# Reshaping a minibinder for a Roadblock/LAMTOR2 domain

A glycine, the one residue without a side chain, sits among the hydrophobic residues of a helix in the target, a Roadblock/LAMTOR2 domain-containing protein from Chloroflexota. The sequence used may represent just one domain of that protein.

Target sequence: MNTLETLIQEIRNELGADFISTDIVGMDGLSIAGGSANPDFDAAKASARFAMVMNLAAKSSDKMNMGAVDHNLVTTDQAYVITRFLGDNSYYWGLAITRNAVLGLAYILMDDYAERIWEAIPR

Starting binder: SDDEKEKLLKRVYKILKRRFKRLLKRVKKNGKPEEAKRKAKKLRRYFKEFMKEYKVKPGNKKLLKEFDTATDKFLQEIESQ

Here is the predicted structure of the unmutated complex.
């Protein structure tokens, strides 16, 4: 299991039952690593759709002169979906967790892991 | 439960302290103190927002103060690099 896969497994273990899915995604919408606790979750479709969300957020912030985008949160009836730019923003990290999750913990965990995940991306 | 909340708070505090150590190590290695200061202030905001979102017993205000003190000490150490 490579370093990136190991880091993903650690996040999954930290979130336990609150974990739904995670992916490390290029801005072209293609996932390079990830995992899901839900076999019916279409990770490829979600990765592509949220790449579009992240691209639009970055473009919108730039047009509004609001600076760099750090992350995006989508709250649905079923989940919190957090998407966060990594490193030079050539990749983003998507994490879906249940509505029972402590959102603040998820943010803190992602901040703790983000740099290591970025450094582990083969490039 | 209150016991579970306290365990969670201590876990969060350990994660944030570990992050400060990583930031300081990186500044010593590559000399980017302004980026490290910005990240440390972001962590301070995250912890304060966590404390608001997850109501904490009065005894746990001690951990908030300890974290604020640790953040100030970290920022002073960055200034000396």
């Amino acid at each position: 299991m490579n370093t990136l896969e190991t880091l993903i497994q650690e996040i999954r273990n930290e979130l336990g039952a609150d974990f739904i899915s995670t992916d490390i995604v290029g801005m072209d919408g293609l996932s390079i690593a990830g995992g899901s606790a839900n076999p019916d979750f279409d990770a490829a479709k979600a990765s592509a759709r949220f790449a579009m969300v992240m691209n639009l957020a970055a473009k919108s912030s730039d047009k509004m002169n609001m600076g760099a985008v750090d992350h995006n949160l989508v709250t649905t009836d079923q989940a919190y979906v957090i998407t966060r730019f990594l490193g030079d923003n050539s990749y983003y990290w998507g994490l879906a967790i249940t509505r029972n999750a402590v959102l603040g913990l998820a943010y803190i965990l992602m901040d703790d892991y983000a740099e290591r995940i970025w450094e582990a991306i083969p490039r | 439960s209150d016991d579970e909340k306290e365990k969670l708070l201590k876990r969060v505090y350990k994660i944030l302290k570990r992050r400060f150590k990583r930031l300081l190590k990186r500044v010593k290695k590559n000399g980017k103190p302004e980026e490290a200061k910005r990240k440390a202030k972001k962590l301070r905001r995250y912890f304060k927002e966590f404390m608001k979102e997850y109501k904490v017993k009065p005894g746990n205000k001690k951990l908030l103060k300890e974290f604020d003190t640790a953040t100030d000490k970290f920022l002073q150490e960055i200034e000396s690099q």

The target's glycine, G104, lies in a stretch running from V102 to I108, followed by the acidic D111, D112 and E115. The binder had 81 residues and three helices, and initially could not be placed on the target with confidence. Each candidate was made by applying swaps to the running best and was compared with it. All structures and binding changes described here were computed, and none was measured.

## R26K and Y54L

The first candidate changed R26 in the binder's first helix and Y54 in its second. With no reliable starting pose, neither had contacts to assign. The result was a far better predicted binder and became the running best, carrying both swaps forward.

K26 formed a salt bridge with the target's E115, and L54 rested against its V102. Charge pairing and hydrophobic contact suit those respective partners, but the gain could not be divided between the swaps.

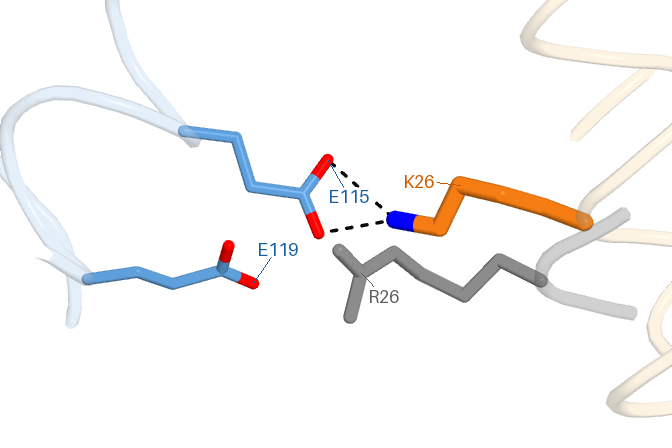
R26K beside the target's E115 and E119, with the old side chain gray, the new one orange and target residues blue. Each close-up shows one of several predicted models, with close polar atoms joined by dashes; the description keeps to bonds found in a majority of the models.

## R18N and R22M

In the first helix, R18 grazed the target's D112, while R22 made a salt bridge to it but also lay near the target's positive R116. With both replaced, predicted binding was about the same, and the running best stood.

Neither N18 nor M22 kept a steady contact. Relief from repulsion by R116 may have offset the lost attraction.

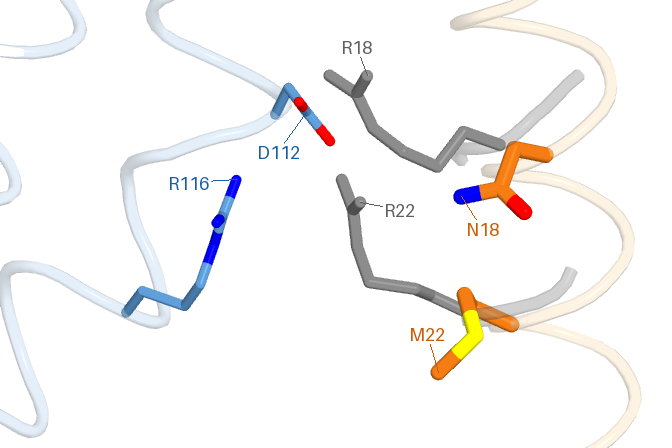
R22M and R18N with the target's D112 and R116.

## K26Q and E53P

K26 paired with the target's E115. E53, in the second helix, lay against the target's V102 and L103 and hydrogen-bonded to the backbone of L103 and G104. The candidate was predicted to bind worse and was set aside.

Q26 only brushed E115, P53 made no lasting contact, and L54 lost its hold on V102. Glutamine lacks the charge for a salt bridge, while proline cannot reproduce glutamate's hydrogen bonds and tends to disrupt helices. Either swap could have been responsible.

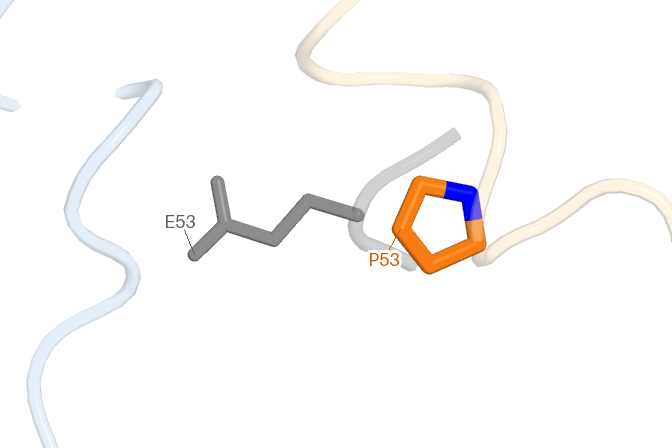
E53P, with the old binder laid onto the new pose and no target residue near enough to draw.

## R18K and K42T

R18 had only a glancing contact with the target's D112. K42, in the second helix, formed a salt bridge with the target's D111, close to the like-charged R84. Swapping both gave a poorer predicted binder, which was not kept.

Neither new residue engaged the target steadily. Since R18 had already been replaced without apparent cost, losing the K42 salt bridge was the likelier cause.

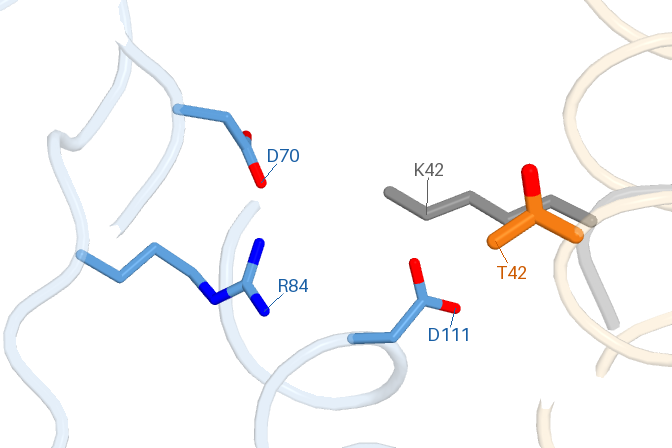
K42T with the target's D70, R84 and D111.

## R11K, V12A, L43F and Y46E

R11 bound the target's E14 through a salt bridge and a backbone hydrogen bond, and V12 grazed its L105 and I108. In the second helix, L43 brushed the target's D111, and Y46 lay against I108 and D111. This candidate was predicted to bind far worse and was dropped.

No dependable pose remained. Glutamate at 46 would put a negative charge beside both a hydrophobic residue and an aspartate, a plausible mismatch, though the other swaps may have contributed.

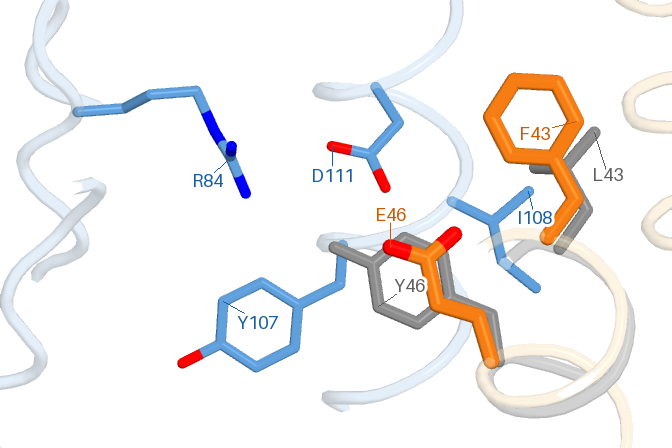
Y46E and L43F with the target's R84, Y107, I108 and D111.

## R19Q and F50G

R19, in the first helix, paired with the target's D111 and leaned on D112. The F50 ring, in the second, covered the target's V102, G104 and I108. The candidate proved a poorer predicted binder and was discarded.

Q19 hydrogen-bonded to D112, while G50 scarcely reached the target. The binder's L9, V12 and F47 gained hydrophobic contacts, but Y46 lost D111 and E53 lost its hydrogen bond to G104. Removing the ring probably left a gap that this rearrangement filled poorly, although Q19 may share the blame.

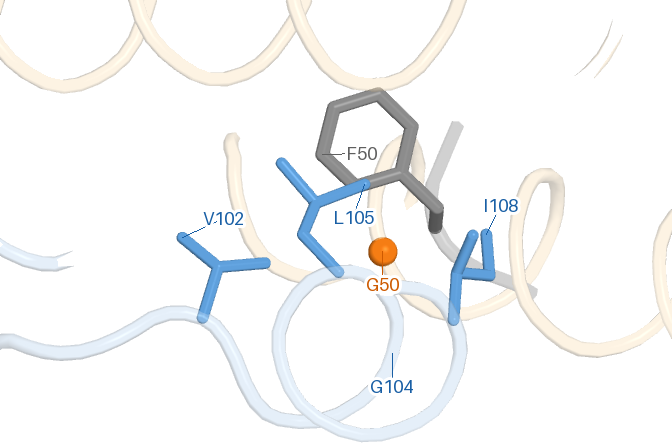
F50G with the target's V102, G104, L105 and I108.

## E49F

E49, in the second helix, had no steady contact with the target. Replacing it with phenylalanine gave a better predicted binder, which became the running best.

F49 settled against the target's L103, G104 and Y107, and the binder's Y46 gained a hydrogen bond to the target's D70. This lone swap could be credited with the gain. Glycine leaves room for a flat ring to approach a helix closely, and the flanking leucine and tyrosine likely offered further surface to bury.

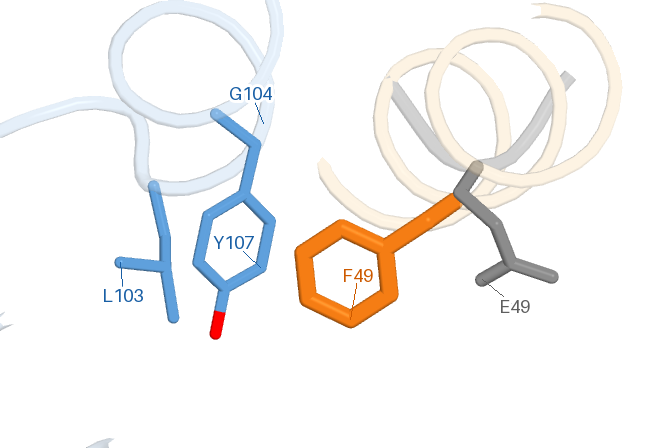
E49F with the target's L103, G104 and Y107.

## V12R, R19M, R22L and Y46N

V12 rested on the target's I108, R19 engaged D111 and D112, and R22 lay near R116. Y46 contacted the target's Y107, I108 and D111 and hydrogen-bonded to D70. Predicted binding was far worse after these swaps, so none was retained.

The binder could no longer be placed reliably. A charge at 12 and a small polar residue at 46 would both face I108, and may have spoiled the hydrophobic contact from either side.

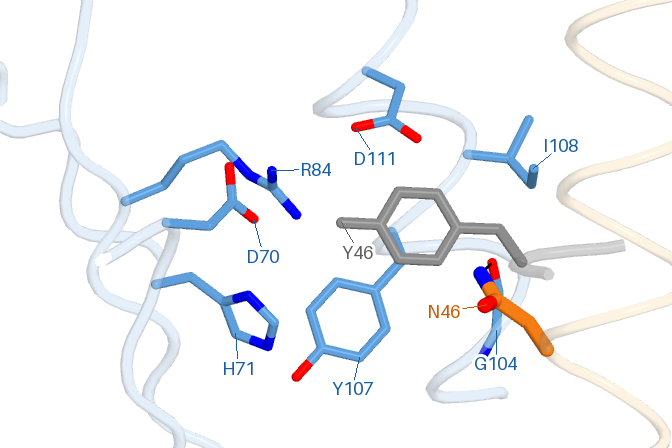
Y46N amid the target's D70, R84, Y107, I108 and D111.

## R11Y, I15T, K26P and F50Y

R11 and K26 formed salt bridges with the target's E14 and E115, respectively. I15 lay against its D112, and F50 against V102, G104 and I108. The candidate was a far poorer predicted binder and was abandoned.

Its pose was too uncertain to identify a cause. Lost charge pairs, a proline within the first helix and a hydroxyl pushed into the hydrophobic patch were all possibilities.

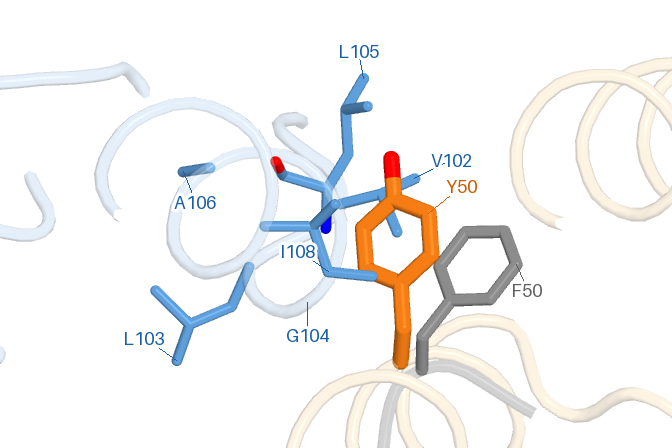
F50Y, with the variant laid onto the earlier design's pose, near the target's V102, G104, L105 and I108.

## R19A and E66K

R19 held the target's D111 by a salt bridge and a backbone hydrogen bond, and also touched D112. E66, in the third helix, had no stable target partner. The swaps left predicted binding essentially unchanged and were not adopted.

A19 just reached D112, K66 made no steady contact, and R18 lost its salt bridge to D112. Meanwhile, the binder's R22, K42 and Y46 gained contacts with R116, D111 and R84, respectively. These may have compensated, suggesting that R19 was dispensable despite its extensive contacts.

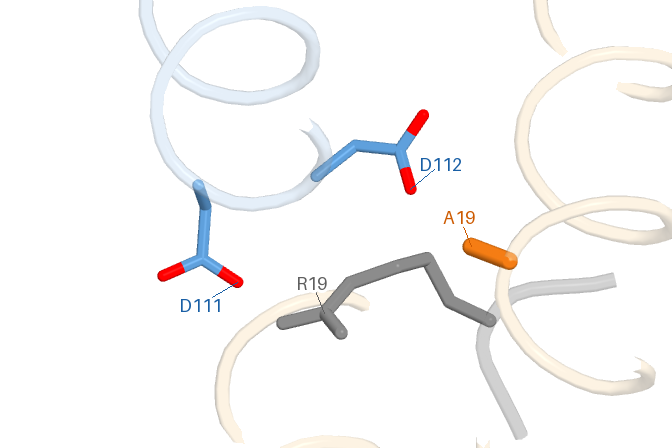
R19A with the target's D111 and D112.

## R18T and F49L

R18 paired with the target's D112 near R116, and F49 spanned its L103, G104 and Y107. This version was predicted to bind worse, leaving the running best in place.

T18 made no steady contact, and R11 lost its hydrogen bond to the E14 backbone. L49 kept G104 and Y107 but missed L103. Leucine may have covered this surface less well than a ring, though its effect was not separated from that of R18T.

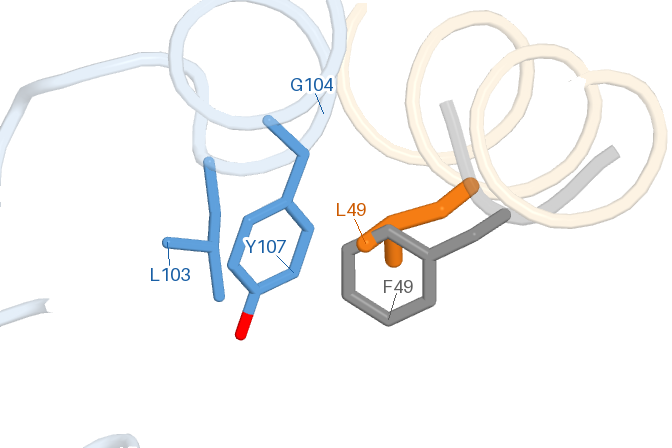
F49L with the target's L103, G104 and Y107.

## R19Q and R22F

R19 engaged the target's D111 and D112, while R22 sat close to its R116. Replacing both produced a poorer predicted binder that was not pursued.

Q19 retained only contact with D112, and F22 skimmed E115. Each arginine had been replaced before without a net loss, so the contacts did not fully explain the result. Removing both charges together may have weakened attraction to this acidic stretch.

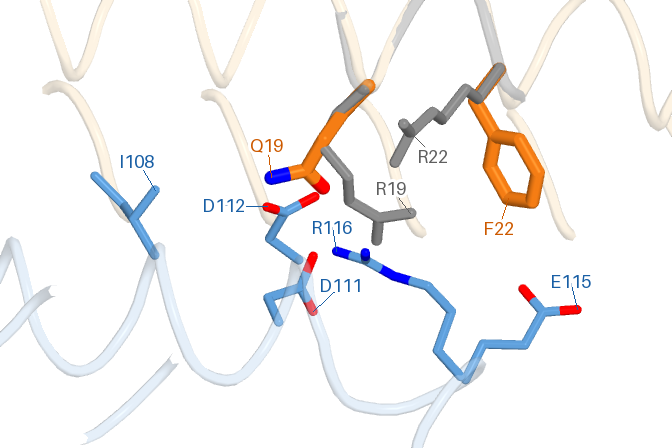
R19Q and R22F with the target's D111, D112, E115 and R116.

## R11G, R19N, Y46G and F49N

R11 bound the target's E14 and R19 its D111, while Y46 and F49 together covered L103, G104, Y107 and I108. The candidate was predicted to bind far worse and was rejected.

No trustworthy pose emerged. Stripping both aromatic rings probably removed much of the buried surface, and the new glycines may also have loosened the helices.

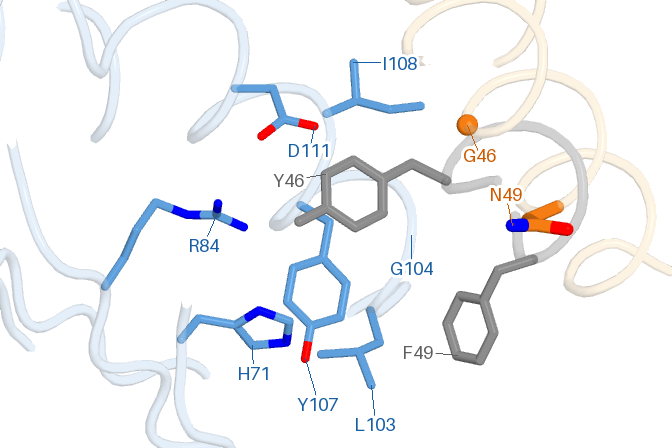
Y46G and F49N with the target's L103, G104, Y107, I108 and D111.

## V12A and L54I

V12 rested on the target's I108, and L54 on its V102. With both swapped, the design was a better predicted binder and took over as the running best.

A12 and I54 themselves touched the target only lightly. Elsewhere, R11 gained contact with L105, I15 with I108, and R19 a salt bridge with E115. L16 and Y46 lost I108, and K42 lost its bridge to D111. A smaller residue at 12 may have let the first helix reseat, but neither swap was tested alone, and V12A had also appeared in a candidate that lost its pose.

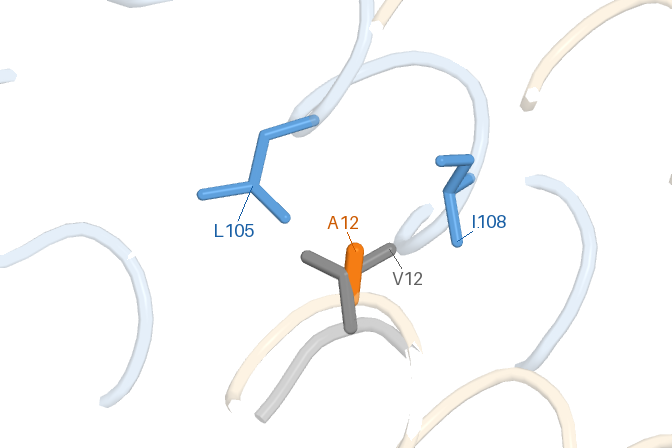
V12A with the target's L105 and I108.

## A12E, R19Q, R22M and Y46D

A12 grazed the target's L105 and I108, R19 paired with D111 and E115, and R22 paired with D112. Y46 contacted the target's D70, Y107 and D111. These swaps made a far poorer predicted binder and were discarded.

The model found no convincing placement. Adding two acids while removing two arginines probably set the binder against the target's negative charges, with the new acids also poorly suited to its hydrophobic patch.

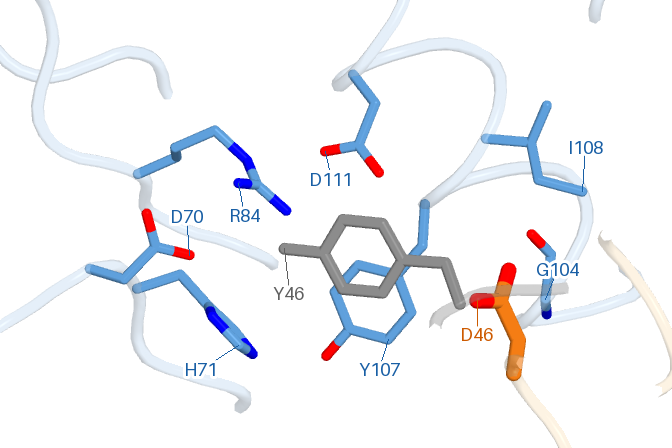
Y46D amid the target's D70, R84, Y107, I108 and D111.

## E35R

E35, in the second helix, had no lasting target contact. Reversing its charge left predicted binding about level, and the swap was not kept. R35 likewise found no partner, suggesting that added positive charge did little away from the interface.

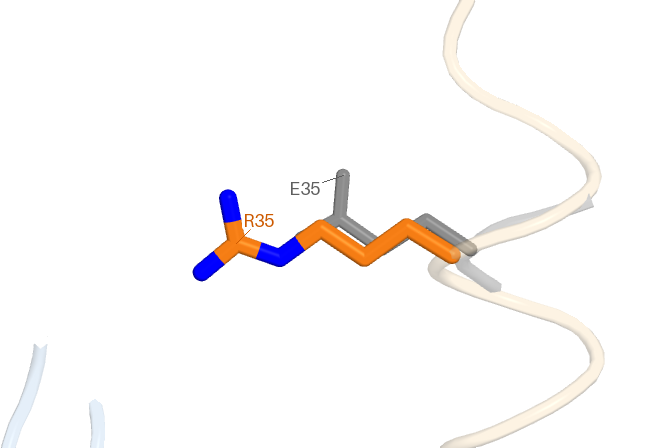
E35R, with no target residue near enough to draw.

## K65Q

K65, in the third helix, did not engage the target. The candidate was predicted to bind about as well as the running best, which remained in place. Q65 also made no steady contact, consistent with a position outside the binding face.

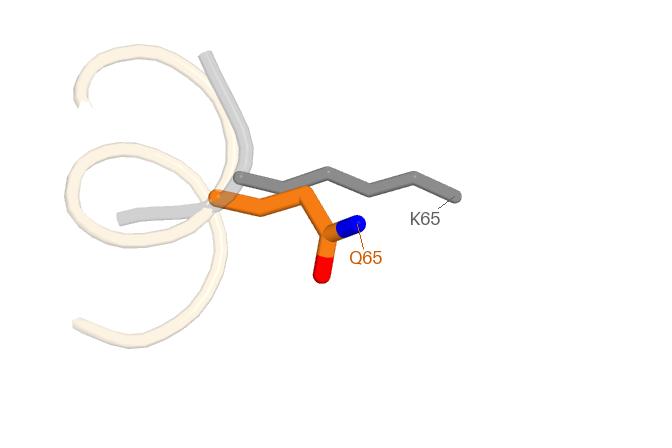
K65Q, with no target residue within drawing distance.

## Y46L and F50L

Y46 hydrogen-bonded to the target's D70 and lay against Y107 and D111. F50 covered its V102, G104, L105 and I108. Predicted binding was roughly unchanged, and the pair was not carried forward.

L46 gave up D70 but reached I108, while L50 kept only G104 and I108. I15 gained contact with L109, L16 with I108, and K42 regained its D111 salt bridge, although R11 lost L105. Both positions apparently tolerated a sizeable nonaromatic hydrophobe, but a gain at one could have masked a loss at the other.

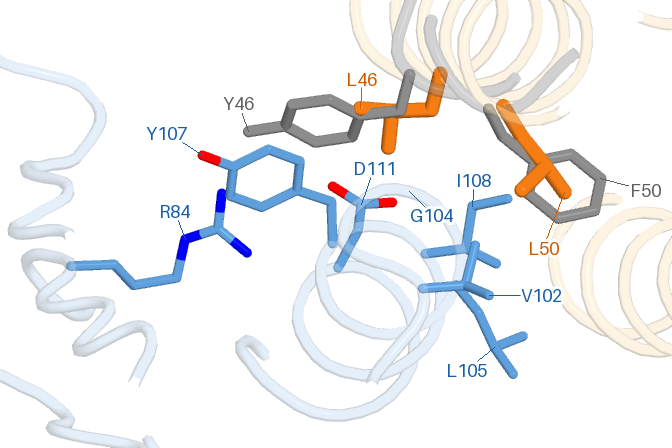
Y46L and F50L with the target's V102, G104, L105, Y107, I108 and D111.

## L43A, Y46L, D72A and F74T

L43 leaned on the target's D111, and Y46 contacted D70, Y107 and D111. D72 and F74, in the third helix, had no steady target contacts. The candidate was predicted to bind better and became the running best.

A43 only brushed D111, L46 met Y107, I108 and D111, and A72 and T74 remained unengaged. R19 lay against D111 and K42 regained its salt bridge there, while F49 lost L103. Smaller residues at 43 and 46 may have eased access to D111, with F50 still covering the hydrophobic patch, but no swap was isolated.

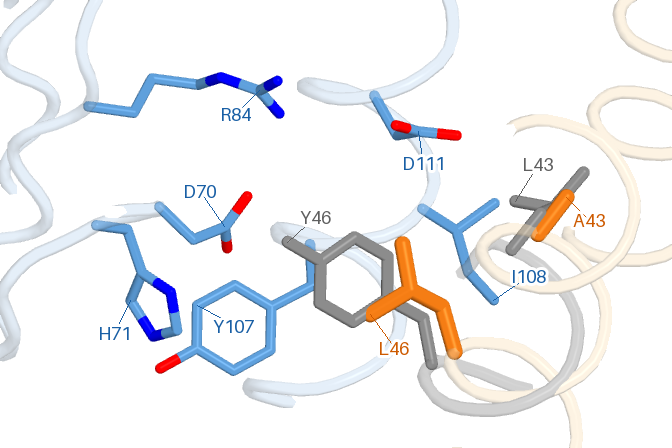
Y46L and L43A with the target's D70, R84, Y107, I108 and D111.

## The resulting design

That last candidate was the best overall, carrying V12A, R26K, L43A, Y46L, E49F, Y54I, D72A and F74T. It had a confidently modelled interface and was predicted to bind far better than the start.

Final binder: SDDEKEKLLKRAYKILKRRFKRLLKKVKKNGKPEEAKRKAKKARRLFKFFMKEIKVKPGNKKLLKEFDTATAKTLQEIESQ

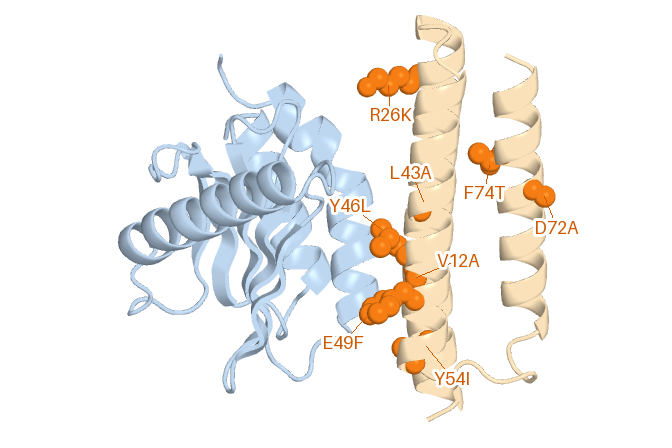
The final complex, with the target pale blue, the binder pale orange and side chains that differ from the start as orange spheres.

## What the target favors

The predictions favored hydrophobic cover for the target's V102 to I108, supplied chiefly by binder positions 46, 49 and 50 and supported by L8 and I15. Phenylalanine at 49, over G104 and Y107, had the clearest evidence. Position 46 accepted tyrosine or leucine, and 50 accepted phenylalanine or, alongside L46, leucine. The binder's E53 bordered this patch with hydrogen bonds to the backbone of L103 and G104, and alanine fitted at 12 and 43.

Around the patch, the models favored positive side chains facing target acids: K42 at D70 and D111, K26 and K39 at E115, and R11 near E14. The binder's R18, R19 and R22 paired with D111 or D112 but seemed individually replaceable, perhaps partly because the target's R116 repelled R18 and R22.

The predictions argued against acidic, small polar or glycine residues at 46, glycine at 50, charges at 12, prolines in the contacting helices, and removing several positive charges at once. These warnings all came from combined swaps, so they are less certain than the preference for phenylalanine over glutamate at 49.